# Designing an antibody against TonB

A glutamate on a short helix of TonB, an energy transducer from Sphingomonas, faces both chains of the antibody Fv studied here. All structures and binding effects below are computed, so they may be mistaken.

Target: MPRLVSGRIKGSDIPEFVLDTGFRGVVGVRYRVETNGRVTGCTIARSSGSALMDQATCRAIEKRFRYDPWRDAAGKPVRSTVLRDQQWDIDPPAVDR

Starting antibody: VH: DVQLQESGPGLVKPSQSLSLTCTVTGYSITSGITLNWIRQFPGNKLEWMGYILYDGDTLYNPSLKSRISITRDTSKNQFFLQLNSVTTEDTATYYCAIRRRPYDYWGQGTLVTVSA VL: DIVLTQSPTIMSVSPGEKVTLTCSASSSLNPRALYWYQQKPGSSPKVWIYSASNLASGVPARFSGSGSGTSYSLTISSMEAEDAASYFCLQLFSYPKTFGGGTKLELK

Modelled complex:
């Protein structure tokens, strides 16, 4: 299996009005890990109910995540597919008075 | 009371860099969701330039390409704008703003004129 | 980029008249991401209506906002002198955040 070695989703990957209003949900994604460890071809395997957050999750993963790629029996890097459930637990900020 | 105050040179020559400071009192910049720079051109058109987020990440308007940099100093409760390679088309009133729903906190604005 | 179009650019209105300002988006928005700002000369913009229909604190009840998809409006039920200002819409739906070109509302 390929191993995630760096990258995390950042707040700027999230539409600003979602940061305001909050969001809780899970986005199921499917993507390829290339032989150089980059992520491509992200698609939604299970929608969170928000197409906007589904798409933002894929864009963020493709932009941010870097893998140590899967290797065959000879140790040669090979392209692989990852299925991932991305949990979101964004609480809205306290409302200023 | 919350106050934001823009400061920096009001006149900049073409090809130089524009640098502004937003000094914030009465509110911690770490409590805002986004720390923004917005400019208003002659003729009143508003343009969002970019922000720095509560986690330190930045996002910029593509119209500014690689000319823009936004940074912050949380210990001084300040955030900063740098715009490189300015032209006369960058003449505008520059505002800093902190966004937290439902309010924005805006500075009074500072006019920056780009002229030879 | 999402373009917000506001028409007309200038509107002159007599006291007591109903005013409707429009903001048209080049693609569909979530109404929660649509804001209205009021700006008076010499002042910075202020949030006037947030999330399409919610009045900011201190905004008179004669103001209202509505809309969905690509079409949004701000209405003043009865124009008062203090309502003369420029009004801008803003979308927070997709980056870059964009403002409309504004409507200057004048007292006739």
């Amino acid at each position: 299996m390929p191993r995630l070695v760096s990258g995390r989703i950042k707040g700027s990957d999230i539409p600003e009005f979602v940061l305001d209003t909050g969001f809780r949900g899970v986005v199921g994604v499917r993507y390829r890990v290339e032989t150089n460890g980059r992520v491509t071809g992200c698609t939604i395997a299970r929608s969170s109910g928000s197409a906007l957050m589904d798409q933002a999750t894929c864009r963020a993963i493709e932009k941010r995540f870097r893998y140590d790629p899967w290797r065959d029996a000879a140790g040669k890097p090979v392209r692989s597919t990852v299925l991932r459930d991305q949990q979101w637990d964004i609480d809205p900020p306290a409302v200023d008075r | 009371d919350v106050q934001l105050q823009e400061s920096g040179p009001g006149l900049v020559k073409p090809s130089q860099s524009l640098s502004l400071t937003c000094t914030v009192t009465g509110y911690s910049i770490t409590s805002g969701i986004t720390l923004n720079w917005i400019r208003q051109f002659p003729g009143n058109k508003l343009e969002w330039m970019g922000y720095i987020l509560y986690d330190g990440d930045t996002l910029y308007n593509p119209s500014l390409k690689s000319r823009i940099s936004i940074t912050r100093d949380t210990s001084k409760n300040q955030f900063f704008l740098q715009l490189n390679s300015v032209t006369t088309e960058d003449t505008a009133t520059y505002y800093c703003a902190i966004r937290r729903r439902p309010y924005d906190y805006w500075g009074q604005g500072t006019l920056v004129t780009v002229s030879a | 980029d999402i373009v917000l179009t506001q028409s007309p650019t200038i509107m002159s209105v007599s006291p007591g008249e109903k005013v409707t300002l429009t903001c048209s988006a080049s693609s569909s928005l979530n109404p929660r991401a649509l804001y209205w700002y009021q700006q008076k000369p010499g002042s910075s913009p202020k949030v006037w209506i947030y999330s399409a229909s919610n009045l900011a604190s201190g905004v008179p009840a004669r103001f209202s906002g509505s809309g969905s998809g690509t079409s949004y409006s701000l209405t003043i039920s009865s124009m008062e002198a203090e309502d003369a200002a420029s009004y801008f819409c803003l979308q927070l739906f997709s980056y870059p955040k964009t403002f409309g070109g504004g409507t200057k509302l004048e007292l006739k």

H: and L: mark the antibody's heavy and light chains, each numbered sequentially; residues without a prefix are TonB's. The glutamate is E16, with F17 and D20 nearby and a loop carrying P93 and D96 to one side. Each candidate is built on and compared with the reference, the best design so far.

## CDR-H2 and the approach to E16

How does H:D55E change binding? It is predicted to leave binding about as is. In CDR-H2, aspartate and the longer glutamate both merely graze G11, so the extra reach adds nothing evident. The reference stays.

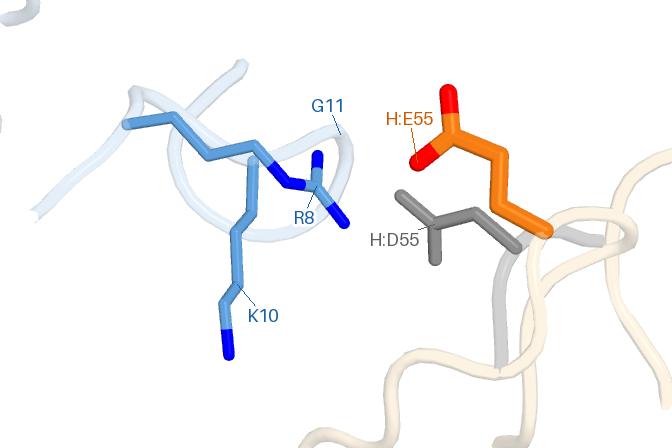
H:D55E near R8, K10 and G11, with the old side chain gray, the new one orange and target residues blue. Throughout, dashed lines are the polar contacts of just the one model drawn; the discussion ignores those that don't recur across predictions.

Which binds more strongly, H:I33Y/L:L29I/L:F93L or the reference? The reference, in the model. In CDR-H1, isoleucine lies against L19, D20 and P93; tyrosine keeps P93 and hydrogen-bonds to the A94 backbone but leaves the helix. L:L93 retains the phenylalanine's contacts with F17 and L52, and neither residue at L:29 steadily touches TonB. Lost helix packing may be the cost, though no change is tested alone.

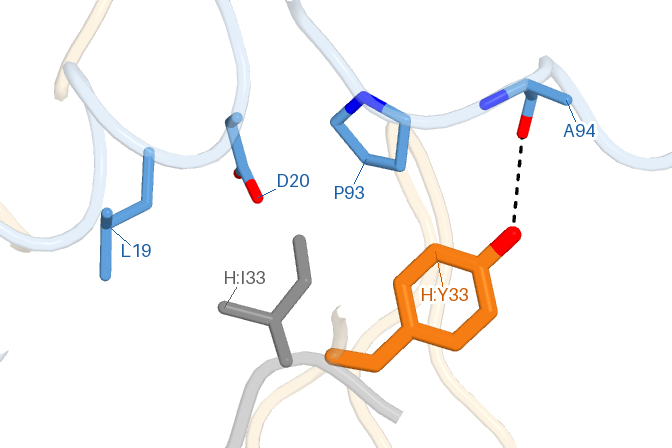
H:I33Y with L19, D20, P93 and A94.

Is the effect of L:K97E on affinity positive, negative or null? The prediction is strongly negative. This CDR-L3 lysine forms a salt bridge with E16, and with glutamate there the complex cannot be modelled reliably. Setting one negative charge against another is the likely cause.

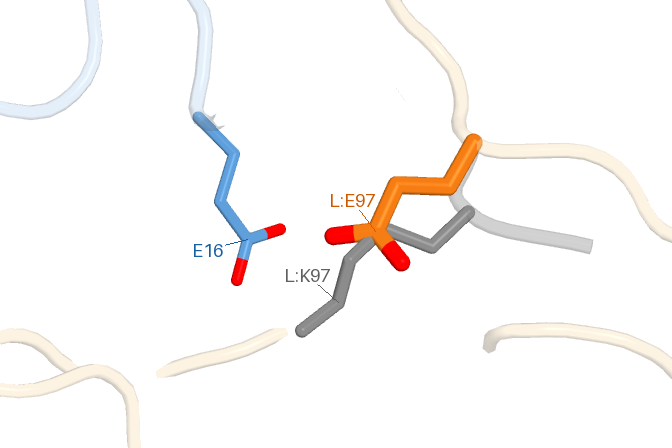
L:K97E beside E16.

What does L:Y95P do to binding? Little is expected to change, and the reference stays. The CDR-L3 tyrosine rests on P15 and E16 and hydrogen-bonds to the backbone of I14 and E16. Proline keeps only P15. New contacts elsewhere, including H:R101 with P93 and L:R32 with T21, may compensate.

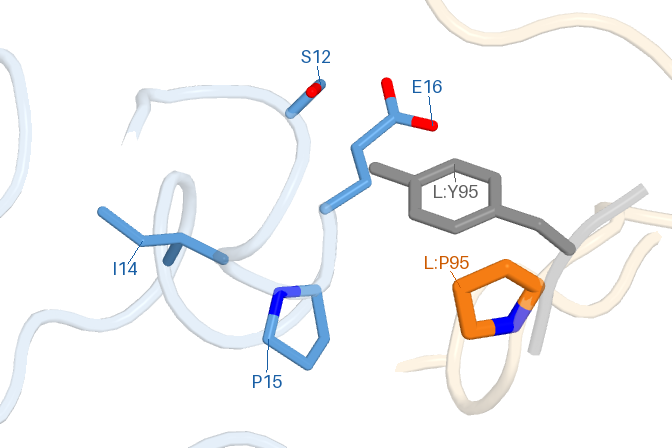
L:Y95P with S12, I14, P15 and E16.

How does H:D57Y rank against the reference? The reference is predicted to bind far more strongly. The CDR-H2 aspartate lies against K10 and hydrogen-bonds to S12, whereas the tyrosine candidate finds no dependable binding arrangement. A small acid probably suits this polar, positively charged edge better than a bulky ring.

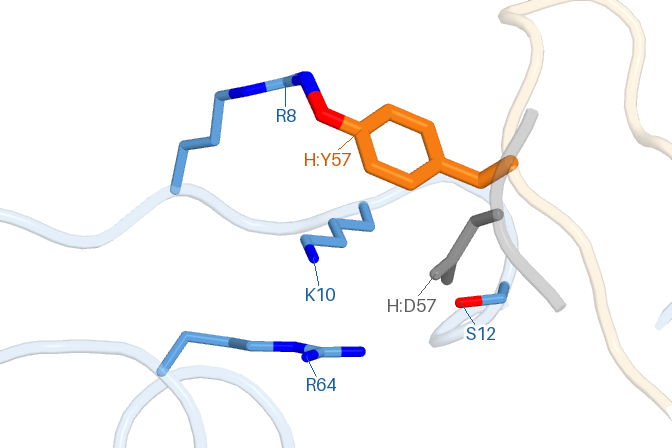
H:D57Y with R8, K10, S12 and R64.

## Around F17 and D20

Which way does H:D55E/H:R101F/L:F93A move affinity? Upward, by the computation, and this candidate becomes the reference. H:E55 now hydrogen-bonds to the G11 backbone, and H:F101 in CDR-H3 lies against D20 as the arginine did. L:A93 only brushes F17 and L52, but its neighbour L:L92 gains packing and a backbone hydrogen bond with F17. Removing the light-chain ring may let CDR-L3 settle closer. H:D55E was neutral alone, and the credit cannot be divided among these changes.

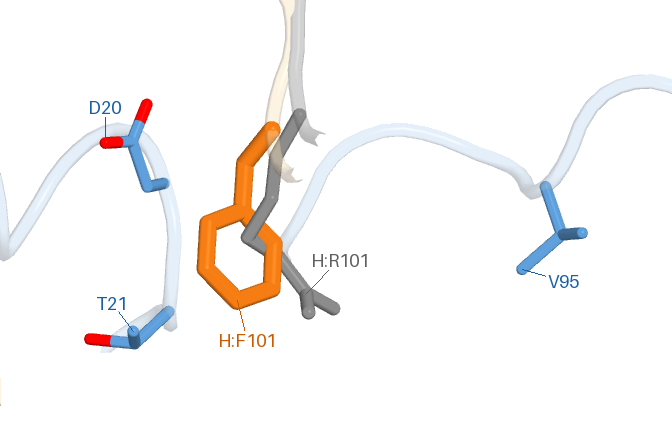
H:R101F with D20, T21 and V95.

How does L:Y95I alter binding? It is predicted to erode it. Isoleucine keeps none of the tyrosine's contacts along I14 to E16, and the hydrogen bond between L:L92 and F17 also goes. Proline was tolerated, so tyrosine is not always essential; keeping hold of P15, or the different antibody background, may account for the contrast.

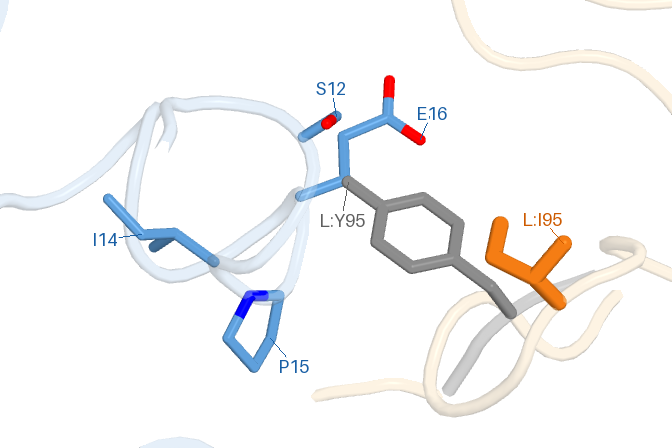
L:Y95I with S12, I14, P15 and E16.

Does H:L59I/H:F101Y/L:A33P or the reference bind more strongly? The reference appears far stronger in the model. H:I59 in CDR-H2 sits more firmly on S12, H:Y101 adds T21 to its D20 contact, and L:P33 in CDR-L1 still meets F17. Elsewhere, H:D57 loses its bond to the S12 backbone, H:R100 leaves P93 and L:N30 leaves F17. These mixed shifts do not readily explain so large a drop.

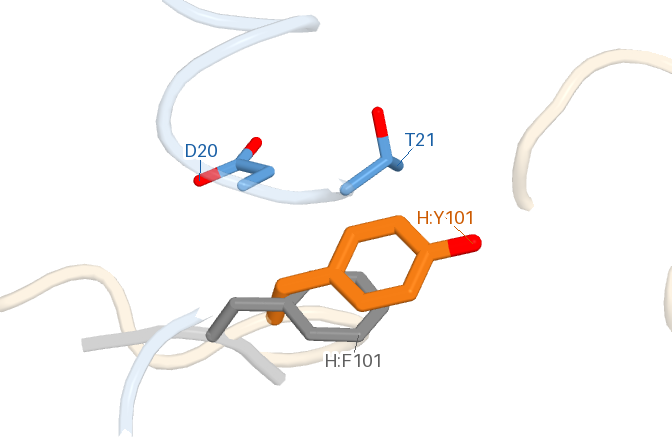
H:F101Y with D20 and T21.

What is the effect of H:Y27F/L:Y35R/L:K97Q on affinity? Sharply negative, the model suggests, with no trustworthy complex emerging. The two tyrosines, in CDR-H1 and CDR-L1, only skim D96 and D20 respectively, while L:K97 pairs with E16. Glutamine cannot supply that charge, which fits the L:K97E result, although the other changes may contribute.

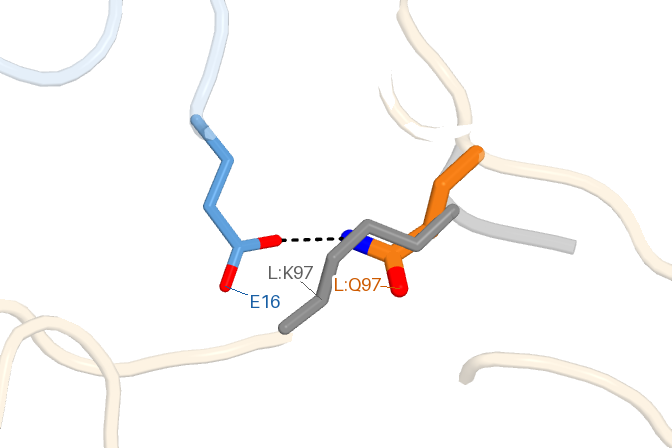
L:K97Q beside E16.

How does L:R32D affect binding? Predicted binding is about the same, so the reference stays. Arginine and aspartate both rest against F17 and T21. Those partners are uncharged, which may be why this CDR-L1 position accepts a charge reversal.

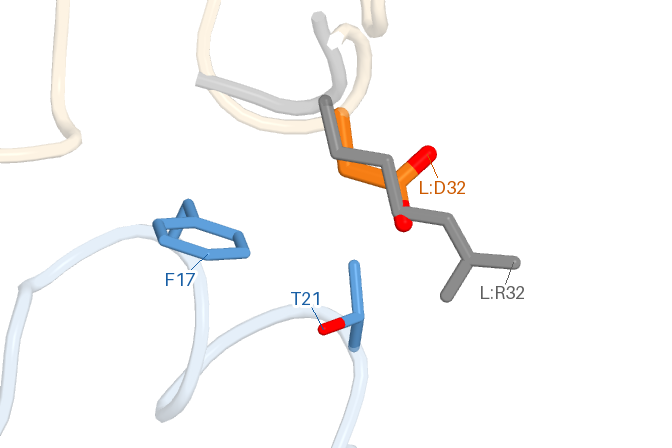
L:R32D with F17 and T21.

## The arginines of CDR-H3

Which ranks higher, H:R99Y or the reference? The reference is expected to bind more strongly. Arginine forms salt bridges with both E16 and D20. Tyrosine lies against E16 and F17 but offers no positive charge, and H:D57 also lets go of K10 and S12. Packing seems a poor substitute for charge pairing here.

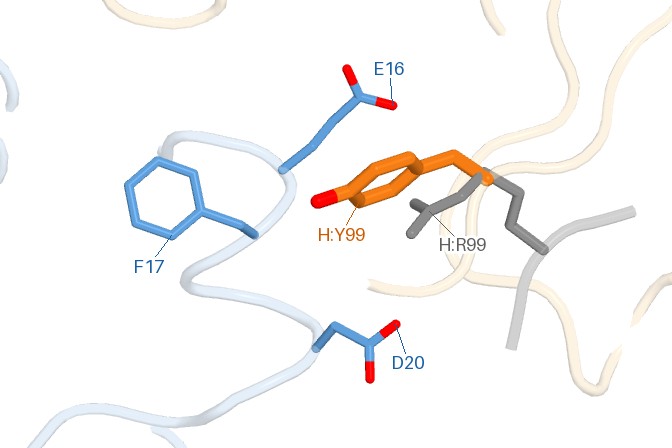
H:R99Y with E16, F17 and D20.

Is H:R100W positive, negative or null for affinity? Negative, as modelled. Arginine lies along P93, hydrogen-bonds to the A94 backbone and forms a salt bridge with D96. Tryptophan trades all this for contact with R97. The loop apparently suits a flexible, positively charged hydrogen-bond donor better than a large ring.

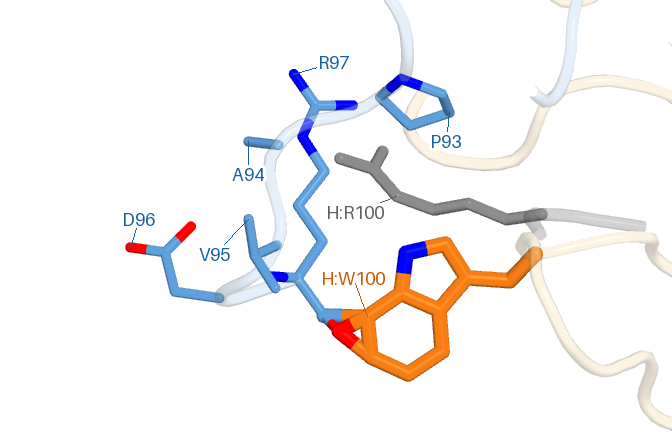
H:R100W with the stretch from P93 to R97.

What happens to binding with H:R99F? It is predicted to erode severely, and the antibody can no longer be placed with confidence. Like tyrosine, phenylalanine removes the charge serving E16 and D20. It also lacks a hydroxyl, which may make it an even poorer neighbour for these acids.

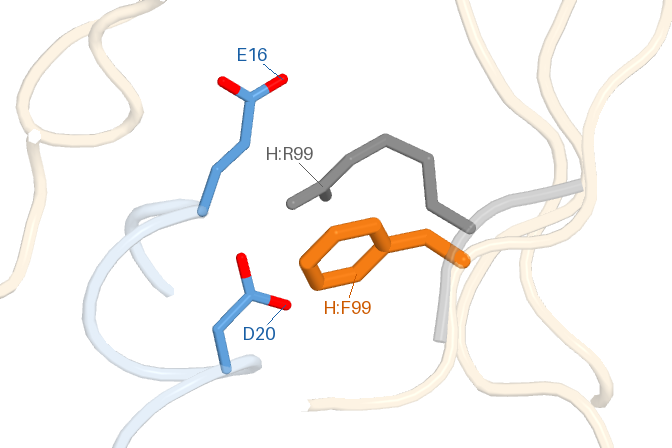
H:R99F with E16 and D20.

## CDR-L3, CDR-L1 and their surroundings

How does H:Y27G/L:A93G/L:Y95L compare with the reference? The reference is computed to bind much more strongly. H:G27 gives up a faint contact with D96, while L:G93 touches TonB as lightly as alanine did. L:L95 abandons I14 to E16 and just reaches S12, and L:L92 loses its hydrogen bond to F17. This echoes L:Y95I, though the glycines may also loosen their loops.

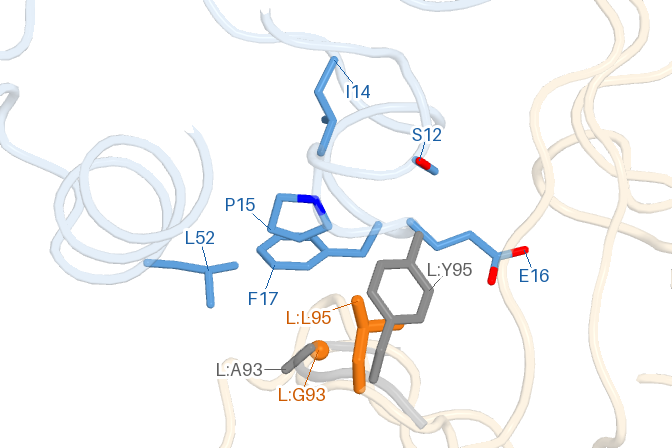
L:Y95L and L:A93G with S12, I14, P15, E16, F17 and L52.

Which way does H:L53I/H:D57A/L:Y95N take affinity? Steeply down, according to the prediction. H:I53 in CDR-H2 keeps G11 and adds L19, but H:A57 loses the K10 contact and the hydrogen bonds to S12, and L:N95 has no stable partner. The antibody shifts on TonB, plausibly because both polar footholds go together.

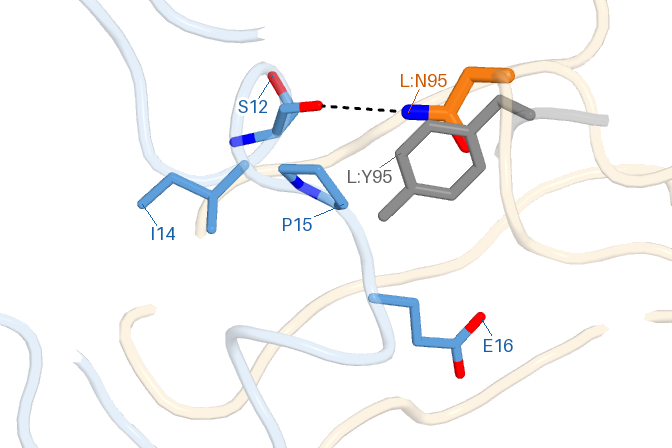
L:Y95N with S12, I14, P15 and E16.

How does L:N30E change binding? It is predicted to boost it, and this candidate becomes the reference. The CDR-L1 asparagine touches only F17. Glutamate keeps that contact, extends to L52 and hydrogen-bonds to S50, while L:R32 gains a hydrogen bond to T21. The longer side chain seems to span the hydrophobic patch and reach a polar partner beyond it.

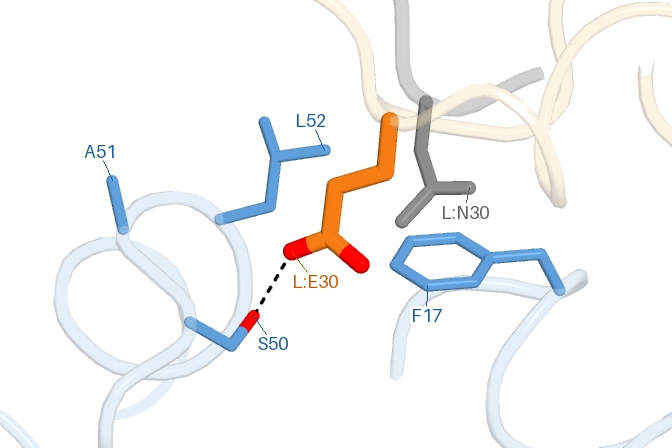
L:N30E with F17, S50, A51 and L52.

## What TonB wants from a binder

The best design overall carries H:D55E/H:R101F/L:F93A/L:N30E. It is predicted to bind far more strongly than the starting antibody, with a confidently modelled interface.

Final antibody: VH: DVQLQESGPGLVKPSQSLSLTCTVTGYSITSGITLNWIRQFPGNKLEWMGYILYEGDTLYNPSLKSRISITRDTSKNQFFLQLNSVTTEDTATYYCAIRRFPYDYWGQGTLVTVSA VL: DIVLTQSPTIMSVSPGEKVTLTCSASSSLEPRALYWYQQKPGSSPKVWIYSASNLASGVPARFSGSGSGTSYSLTISSMEAEDAASYFCLQLASYPKTFGGGTKLELK

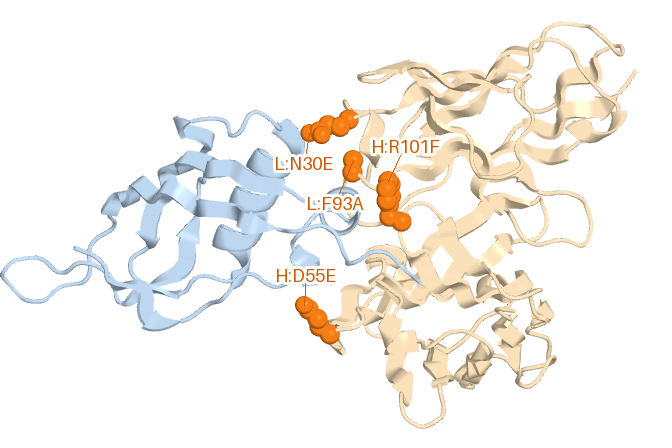
The final complex, with TonB pale blue, the antibody pale orange and the side chains that differ from the start as orange spheres.

Above all, the predictions favor positive charge facing TonB's acids: L:K97 at E16, H:R99 between E16 and D20, and H:R100 at D96. Around these they favor a small acid at H:57 for K10 and S12, and glutamate at L:30 to reach L52 and S50. Tyrosine at L:95 suits the backbone from I14 to E16, although proline was tolerated in the starting antibody.

Phenylalanine at H:101 and alanine at L:93 are supported only as part of a group with H:E55. L:32 accepts either charge, and H:55 either acid.

The predictions argue against an acid at L:97, aromatic rings in place of H:R99, H:R100 or H:D57, and replacements at L:95 that lose touch with P15. On this surface, added packing is not expected to make up for a lost salt bridge.